The target is a colicin E3/pyocin S6 family cytotoxin from Bacillota.

Target sequence: MRIFNVQKQESVVWKSFDSVRGTDRKSAGFGRDKRYYEWDHTHNDIEVYDNKGRHLGSMNPETGEMYKSKVEGRKIDI

Starting antibody Fv, numbered sequentially along each chain: VH: QVQLVQSGAEVKKPGASVKVSCETSGYTFIDGSLSWVRQAPGHGLEWMGWILFQTGFANYAQKLQGRVTMTTDTSTSTAYMELRSLRSDDTAVYYCARLPYFEKGRSYWGQGTLVTVSS VL: DIQMTQSPSSVSASVGDRVTITCRASQGIRNFLAWFQHKPGKAPKLLIYAASNLESGVPSRFSGSGSGTDFTLTISSLQPEDFATYYCQQSLTATRTFGQGTRLEIK

Folding the sequences together gives this model.
Amino acid sequence: MRIFNVQKQESVVWKSFDSVRGTDRKSAGFGRDKRYYEWDHTHNDIEVYDNKGRHLGSMNPETGEMYKSKVEGRKIDI
Amino acid sequence: QVQLVQSGAEVKKPGASVKVSCETSGYTFIDGSLSWVRQAPGHGLEWMGWILFQTGFANYAQKLQGRVTMTTDTSTSTAYMELRSLRSDDTAVYYCARLPYFEKGRSYWGQGTLVTVSS
Amino acid sequence: DIQMTQSPSSVSASVGDRVTITCRASQGIRNFLAWFQHKPGKAPKLLIYAASNLESGVPSRFSGSGSGTDFTLTISSLQPEDFATYYCQQSLTATRTFGQGTRLEIK
């Protein structure tokens, strides 16, 4: 179910992140503070992952605030 | 432990600028935005804007657009709010804050910074 | 911007009383609403998030309800430490907004 109405192309929060070449993923920061972001088309929110690809929660695409807790064990390949 | 520690009180004359700092500790602050909120004496809380800590992208309240600048320094985990062309009605306590929503509450506030604007 | 209007602006009540404060949004905000308590000289304190969820460490006499545009904060039996100003805030859109506040005073 979609939670936020802003479209991916309209999210200034999403646009503020750096593109990751060859993917739909975004990033920001470096080292252990590096974060990865993926757009969630089901909820229209932003999934946030740490520098090792571990899920940290979900972000409101309009405010940049974390609004959902992490899903334990969820990861992405970095 | 999450903390927001703000710079000390300031006294300014009309037309001057003020820059308030907010030093954050705890890695969760880099995962989202940080807001600035003020309260003038006898008035309610006023949201001023937010900044994304990692990118420096900021969104300002419309009435303050053009007079306010928010920045971050990720190397020191510090956010800044600068308000220019000060007027007497800018006298207020200024807070930096991580504001809550939806699934996990938790809000974190700095201790507040009194800025007094008087001639 | 979404306007948040609180009622009443102030209320005078006694210890033990039940108090209800309302907040109305100018547009639907689903349950993206928080309630804060604010005492002079202190930072605001979160009471309720997502319209109805009690924040950790907040006494159970506080409760929130509502969705869409109409929301309430209820204090079931006032205690001396509850005399403060209460604010609602919407968190759905990029421009966050607070209600104007409701001052709760001892009668």

All structures and binding effects described here are computed, not measured.

## VH Y101L + G105Q

Would VH Y101L + G105Q be a gain or a loss for binding?

A predicted gain, so this variant replaces the start as the working design. VH Leu101 keeps the tyrosine's contact with target Met66 but gives up Tyr67, while VH Gln105 grazes target Ser69. VL Arg96 gains contact with target Thr63, and VH Glu103 loses a backbone hydrogen bond to target Tyr67. These mixed changes do not explain the improvement.

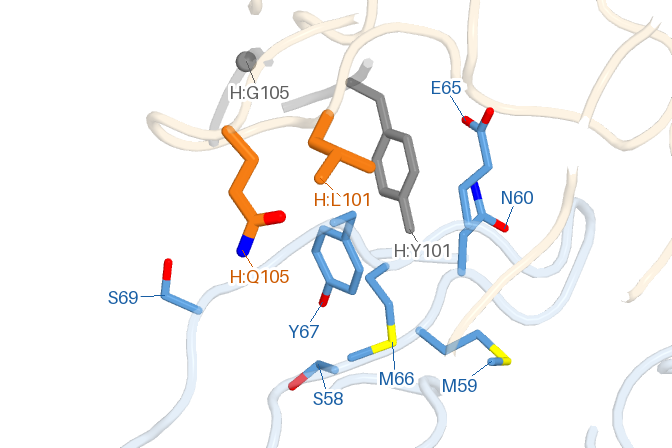
VH Y101L + G105Q near target Met66, Tyr67 and Ser69, with old side chains gray, new ones orange and target residues blue. The close-ups each come from a single predicted structure, whose polar contacts are dashed; the text counts only contacts that most of the models share.

## VH L52T + VL S91A

Could VH L52T + VL S91A give the binder a tighter hold?

No, the predicted hold is looser. VH Leu52 rests against target Val13 and Gly64, whereas the shorter, polar threonine only skims Thr63 and Gly64. VL position 91 also loses its backbone hydrogen bond to target Asn60. Either substitution could be responsible.

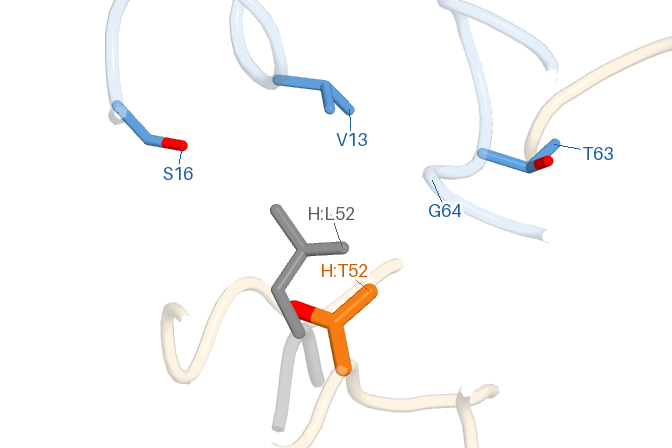
VH L52T beside target Val13, Thr63 and Gly64.

## VL L92N

Does VL L92N make this a better binder?

No, it is predicted to be worse. VL Leu92 lies against target Phe4 and hydrogen-bonds to Asn60 through its backbone. Asparagine does neither, and VL Ser91 loses its own bond to target Asn60. A polar amide is probably a poor replacement for leucine beside an aromatic ring.

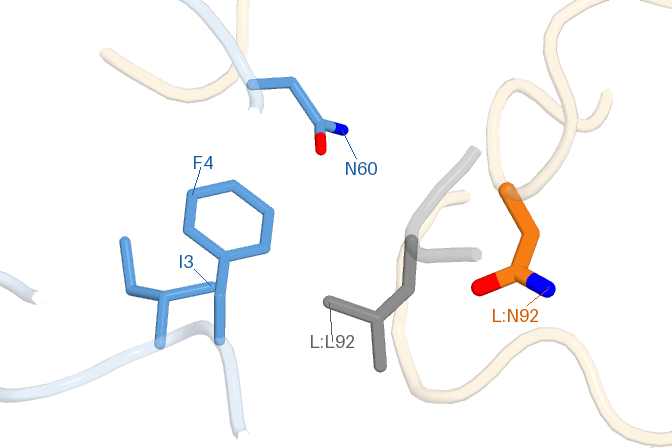
VL L92N with target Ile3, Phe4 and Asn60.

## VH I30F + VL A94H

Is VH I30F + VL A94H a favourable change for binding?

No, the prediction is unfavourable. VH Ile30 touches target Asp33 and Arg35, but phenylalanine keeps only Asp33. VL His94 hydrogen-bonds to target Glu62, as the alanine's backbone does, and also presses against it, while VL Arg96 loses target Thr63. The lost packing may outweigh the new contact.

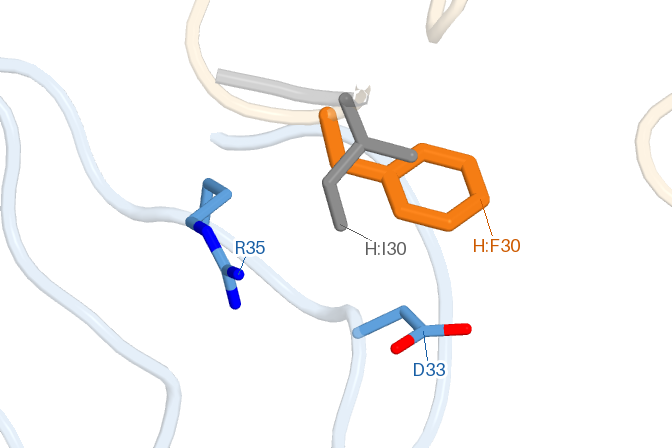
VH I30F next to target Asp33 and Arg35.

## VH T28S + F102Y

Does the VH T28S + F102Y variant bind less or more avidly than the working design?

About equally avidly in the model, so it is not adopted. VH Ser28 drops a faint contact with target Arg35, and VH Tyr102 meets target Tyr67 as phenylalanine does. Either aromatic ring seems able to serve here.

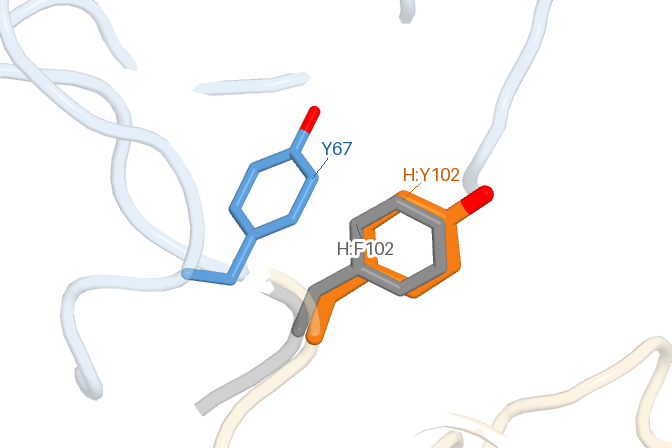
VH F102Y beside target Tyr67.

## VH D31Q + S33Y

What is the expected affinity change for VH D31Q + S33Y?

A large predicted decrease. In the working design, VH Asp31 forms a salt bridge with target Arg35, and VH Ser33 hydrogen-bonds to the target backbone at Thr63 and Gly64. The variant cannot be placed reliably, so its contacts are unknown. Lost charge and added bulk are both plausible causes.

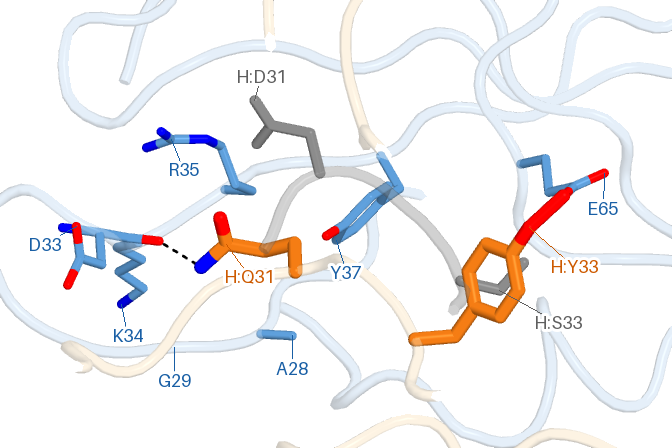
VH D31Q + S33Y with target Asp33, Arg35, Tyr37 and Glu65.

## VH F102G + VL L92E

Would VH F102G + VL L92E be a gain or a loss for binding?

A computed loss. Glycine removes the VH ring that leans on target Tyr67. VL Glu92 gives up leucine's contacts with target Phe4 and Asn60 and merely brushes Asn5 and Glu62. Both substitutions remove hydrophobic packing, which a regained backbone bond between VH Glu103 and target Tyr67 apparently cannot offset.

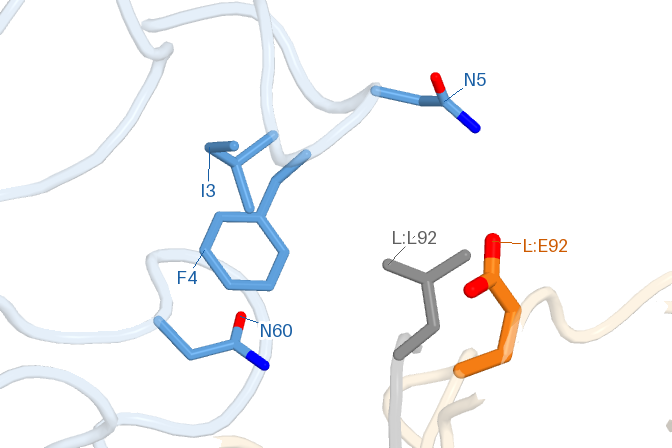
VL L92E near target Phe4, Asn5 and Asn60.

## VH L101I + VL F32G

Could VH L101I + VL F32G tighten the binder's hold?

No, the modelled hold loosens. VL Phe32 touches target Ile3, Phe4 and Tyr67, while glycine makes no lasting contact. VH Ile101 trades target Met66 for Glu65 and Tyr67, and VH Ser33 and VL Ser91 lose backbone hydrogen bonds. The missing ring is a likely cause, though it is not tested alone.

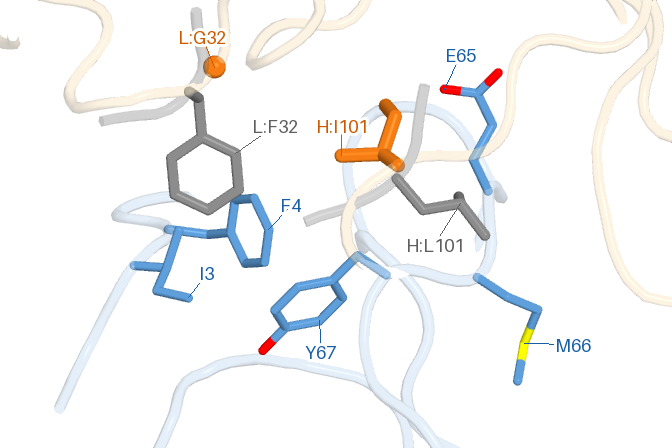
VH L101I + VL F32G among target Ile3, Phe4, Glu65, Met66 and Tyr67.

## VL A94R + R96L

Does VL A94R + R96L make this a better binder?

Yes, it is predicted to, and both substitutions join the working design. VL Arg94 replaces alanine's backbone bond to target Glu62 with packing against Val12 and Glu62, where a long, positive side chain may suit. VL Leu96 forfeits arginine's salt bridge to target Glu65 and only grazes Thr63. That bridge appears dispensable in this pairing.

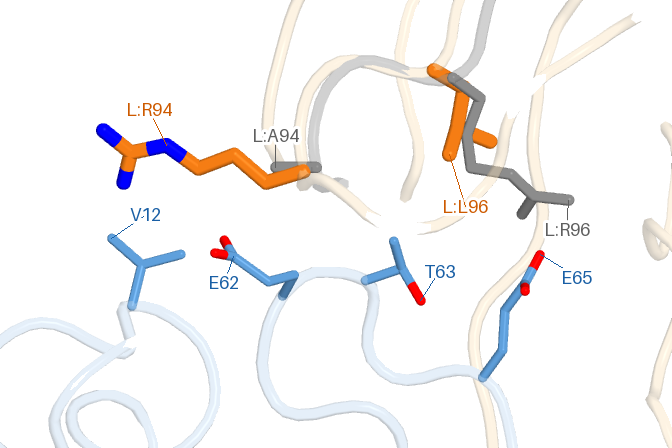
VL A94R + R96L with target Val12, Glu62, Thr63 and Glu65.

## VH E103R + VL F32Y

Could you say whether VH E103R + VL F32Y is favourable for binding?

It is computed to be unfavourable. VH Glu103 lies against target Lys68 and hydrogen-bonds to Ser69. Arginine loses both contacts, perhaps repelled by the lysine. VL Tyr32 keeps target Phe4 but loses Ile3 and Tyr67, so either substitution may contribute.

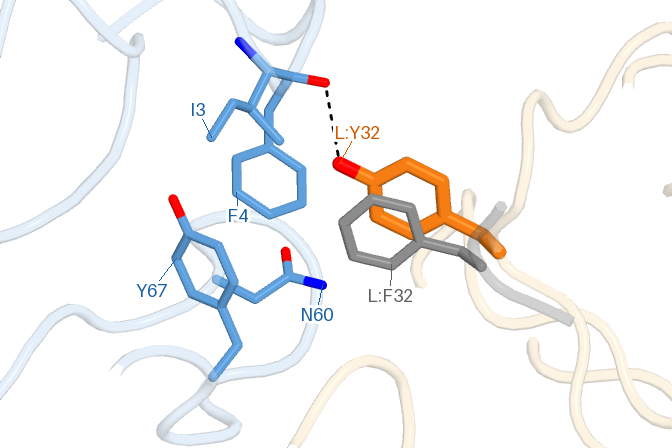
VL F32Y beside target Ile3, Phe4 and Tyr67.

## VH S33D + P100A

Does the VH S33D + P100A variant bind less or more avidly than the working design?

Far less avidly, by prediction, and no dependable bound structure emerges. Aspartate at VH position 33 would put a negative charge near target Glu65, where serine bonds to the adjacent backbone. VH Pro100 only skims target Glu65, but replacing it could loosen its loop. Both explanations are tentative.

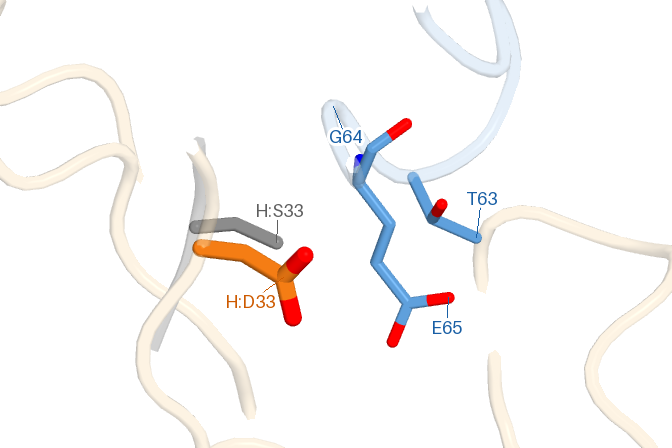
VH S33D laid onto the working design's pose, near target Thr63, Gly64 and Glu65.

## VH S33L

What affinity change is expected for VH S33L?

A predicted decrease. Leucine settles against target Thr63 and Glu65 but loses serine's hydrogen bonds to the Thr63 and Gly64 backbone. VH Trp50 also loses target Val13. This single substitution suggests that a small hydrogen-bonding residue is worth more here than added hydrophobic surface.

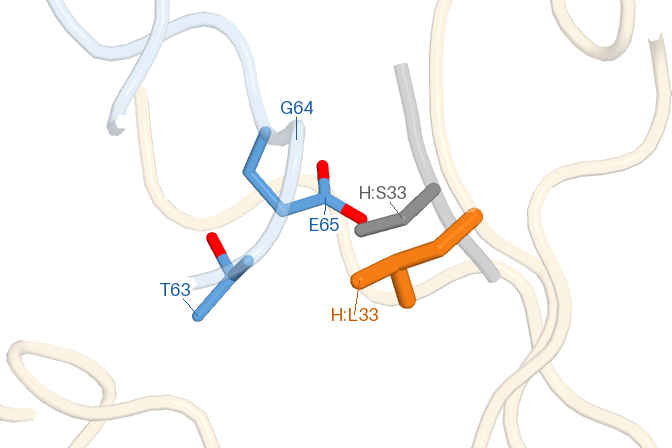
VH S33L with target Thr63, Gly64 and Glu65.

## VH F57L

Would VH F57L be a gain or a loss for binding?

A modelled gain, and it enters the working design. Leucine keeps phenylalanine's contacts with target Val12 and Ser16 and adds Val13, while VH Leu52 shifts from target Val13 to Phe17. The smaller, branched side chain probably fits this target helix more snugly than a flat ring.

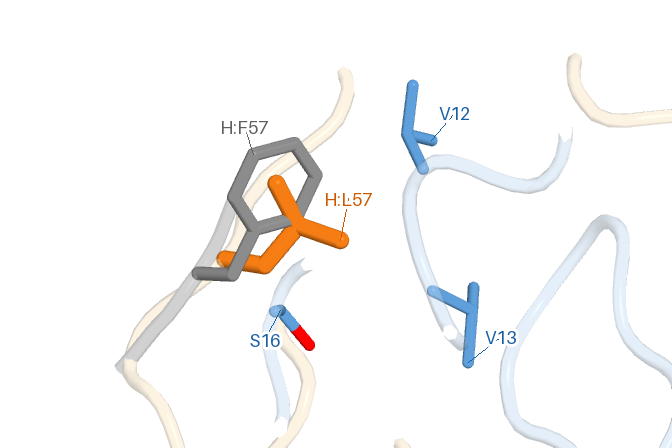
VH F57L beside target Val12, Val13 and Ser16.

## VL T93S + R94I

Could VL T93S + R94I give a tighter hold on the target?

No, a looser one is predicted. VL Ser93 brushes target Glu62 and Thr63 just as threonine does. VL Ile94 turns arginine's packing against target Val12 into glancing contact. Arginine's reach, or its charge near target Glu62, may be what is missing.

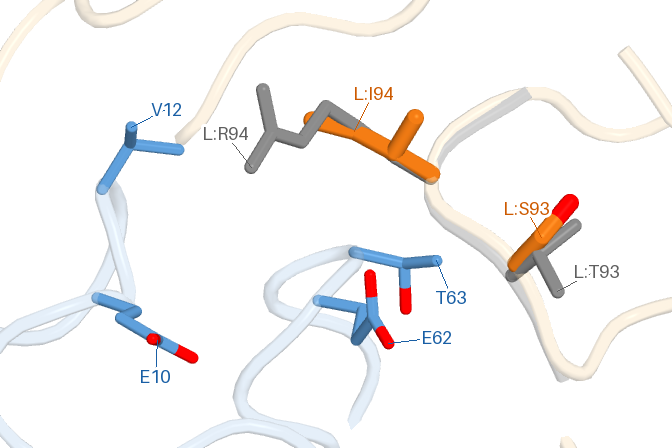
VL T93S + R94I near target Val12, Glu62 and Thr63.

## VH T28S + L99S

Does VH T28S + L99S make this a better binder?

Yes, according to the prediction, and both substitutions are kept. Before and after, VH position 28 only grazes target Arg35, and VH position 99 only grazes target Glu65. VL Leu96 now sits against target Thr63, hinting at an indirect adjustment, but the contacts offer no clear explanation.

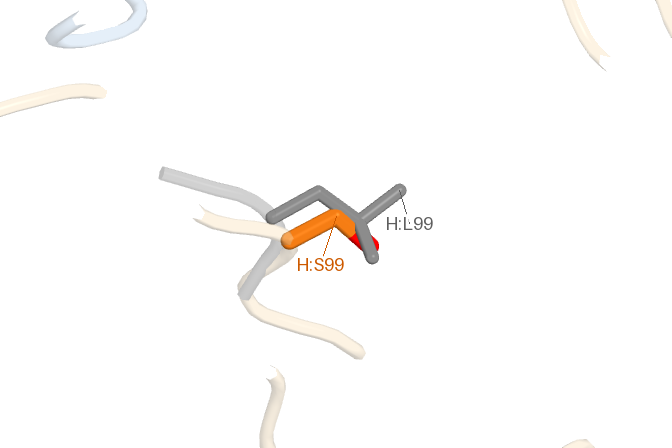
VH L99S, with no target residue close enough to be drawn.

## VH S33R + W50Y

Is VH S33R + W50Y a favourable change for binding?

No, it is modelled as unfavourable. VH Arg33 hydrogen-bonds to target Thr63 and reaches Glu65 but loses serine's hold on Gly64. VH Tyr50 keeps tryptophan's contact with target Thr63 and adds a bond to the Glu62 backbone. Meanwhile VH Gln54 loses its bond to target Asp33, and VL Leu96 loses target Thr63. The new bonds may come at the cost of the surrounding fit.

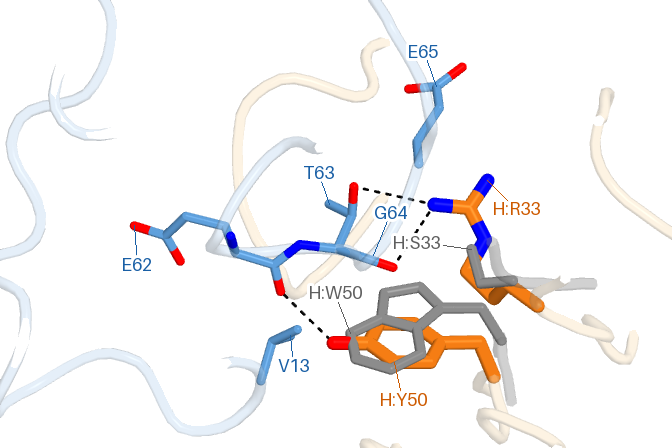
VH S33R + W50Y with target Glu62, Thr63, Gly64 and Glu65.

## The final design

The best design carries VH T28S + F57L + L99S + Y101L + G105Q and VL A94R + R96L, and is predicted to bind far better than the start.

Final sequence: VH: QVQLVQSGAEVKKPGASVKVSCETSGYSFIDGSLSWVRQAPGHGLEWMGWILFQTGLANYAQKLQGRVTMTTDTSTSTAYMELRSLRSDDTAVYYCARSPLFEKQRSYWGQGTLVTVSS VL: DIQMTQSPSSVSASVGDRVTITCRASQGIRNFLAWFQHKPGKAPKLLIYAASNLESGVPSRFSGSGSGTDFTLTISSLQPEDFATYYCQQSLTRTLTFGQGTRLEIK

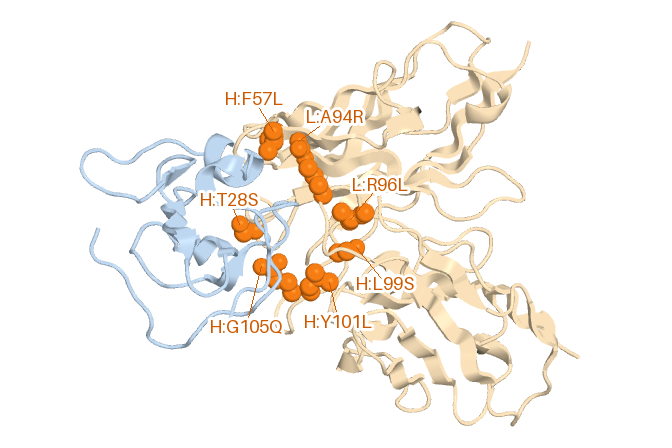
The final complex, with the target pale blue, the binder pale orange and side chains that differ from the start as orange spheres.

What does this target want from a binder?

The predictions favour a small serine at VH position 33, bonded to the target backbone at Thr63 and Gly64. They also favour hydrophobic packing: VL Phe32 and Leu92 around target Phe4, an aromatic ring at VH position 102 against target Tyr67, VH Leu52 beside target Phe17, and leucine over phenylalanine at VH position 57 along the target helix. Among charged residues, the best design pairs VH Asp31 with target Arg35 and places VL Arg94 by target Val12 and Glu62, though neither is tested alone.

The predictions argue against anything larger at VH position 33 and against polar replacements for VL Leu92. Paired substitutions also caution against stripping the rings from VL Phe32 or VH Phe102, or reversing the charge of VH Glu103.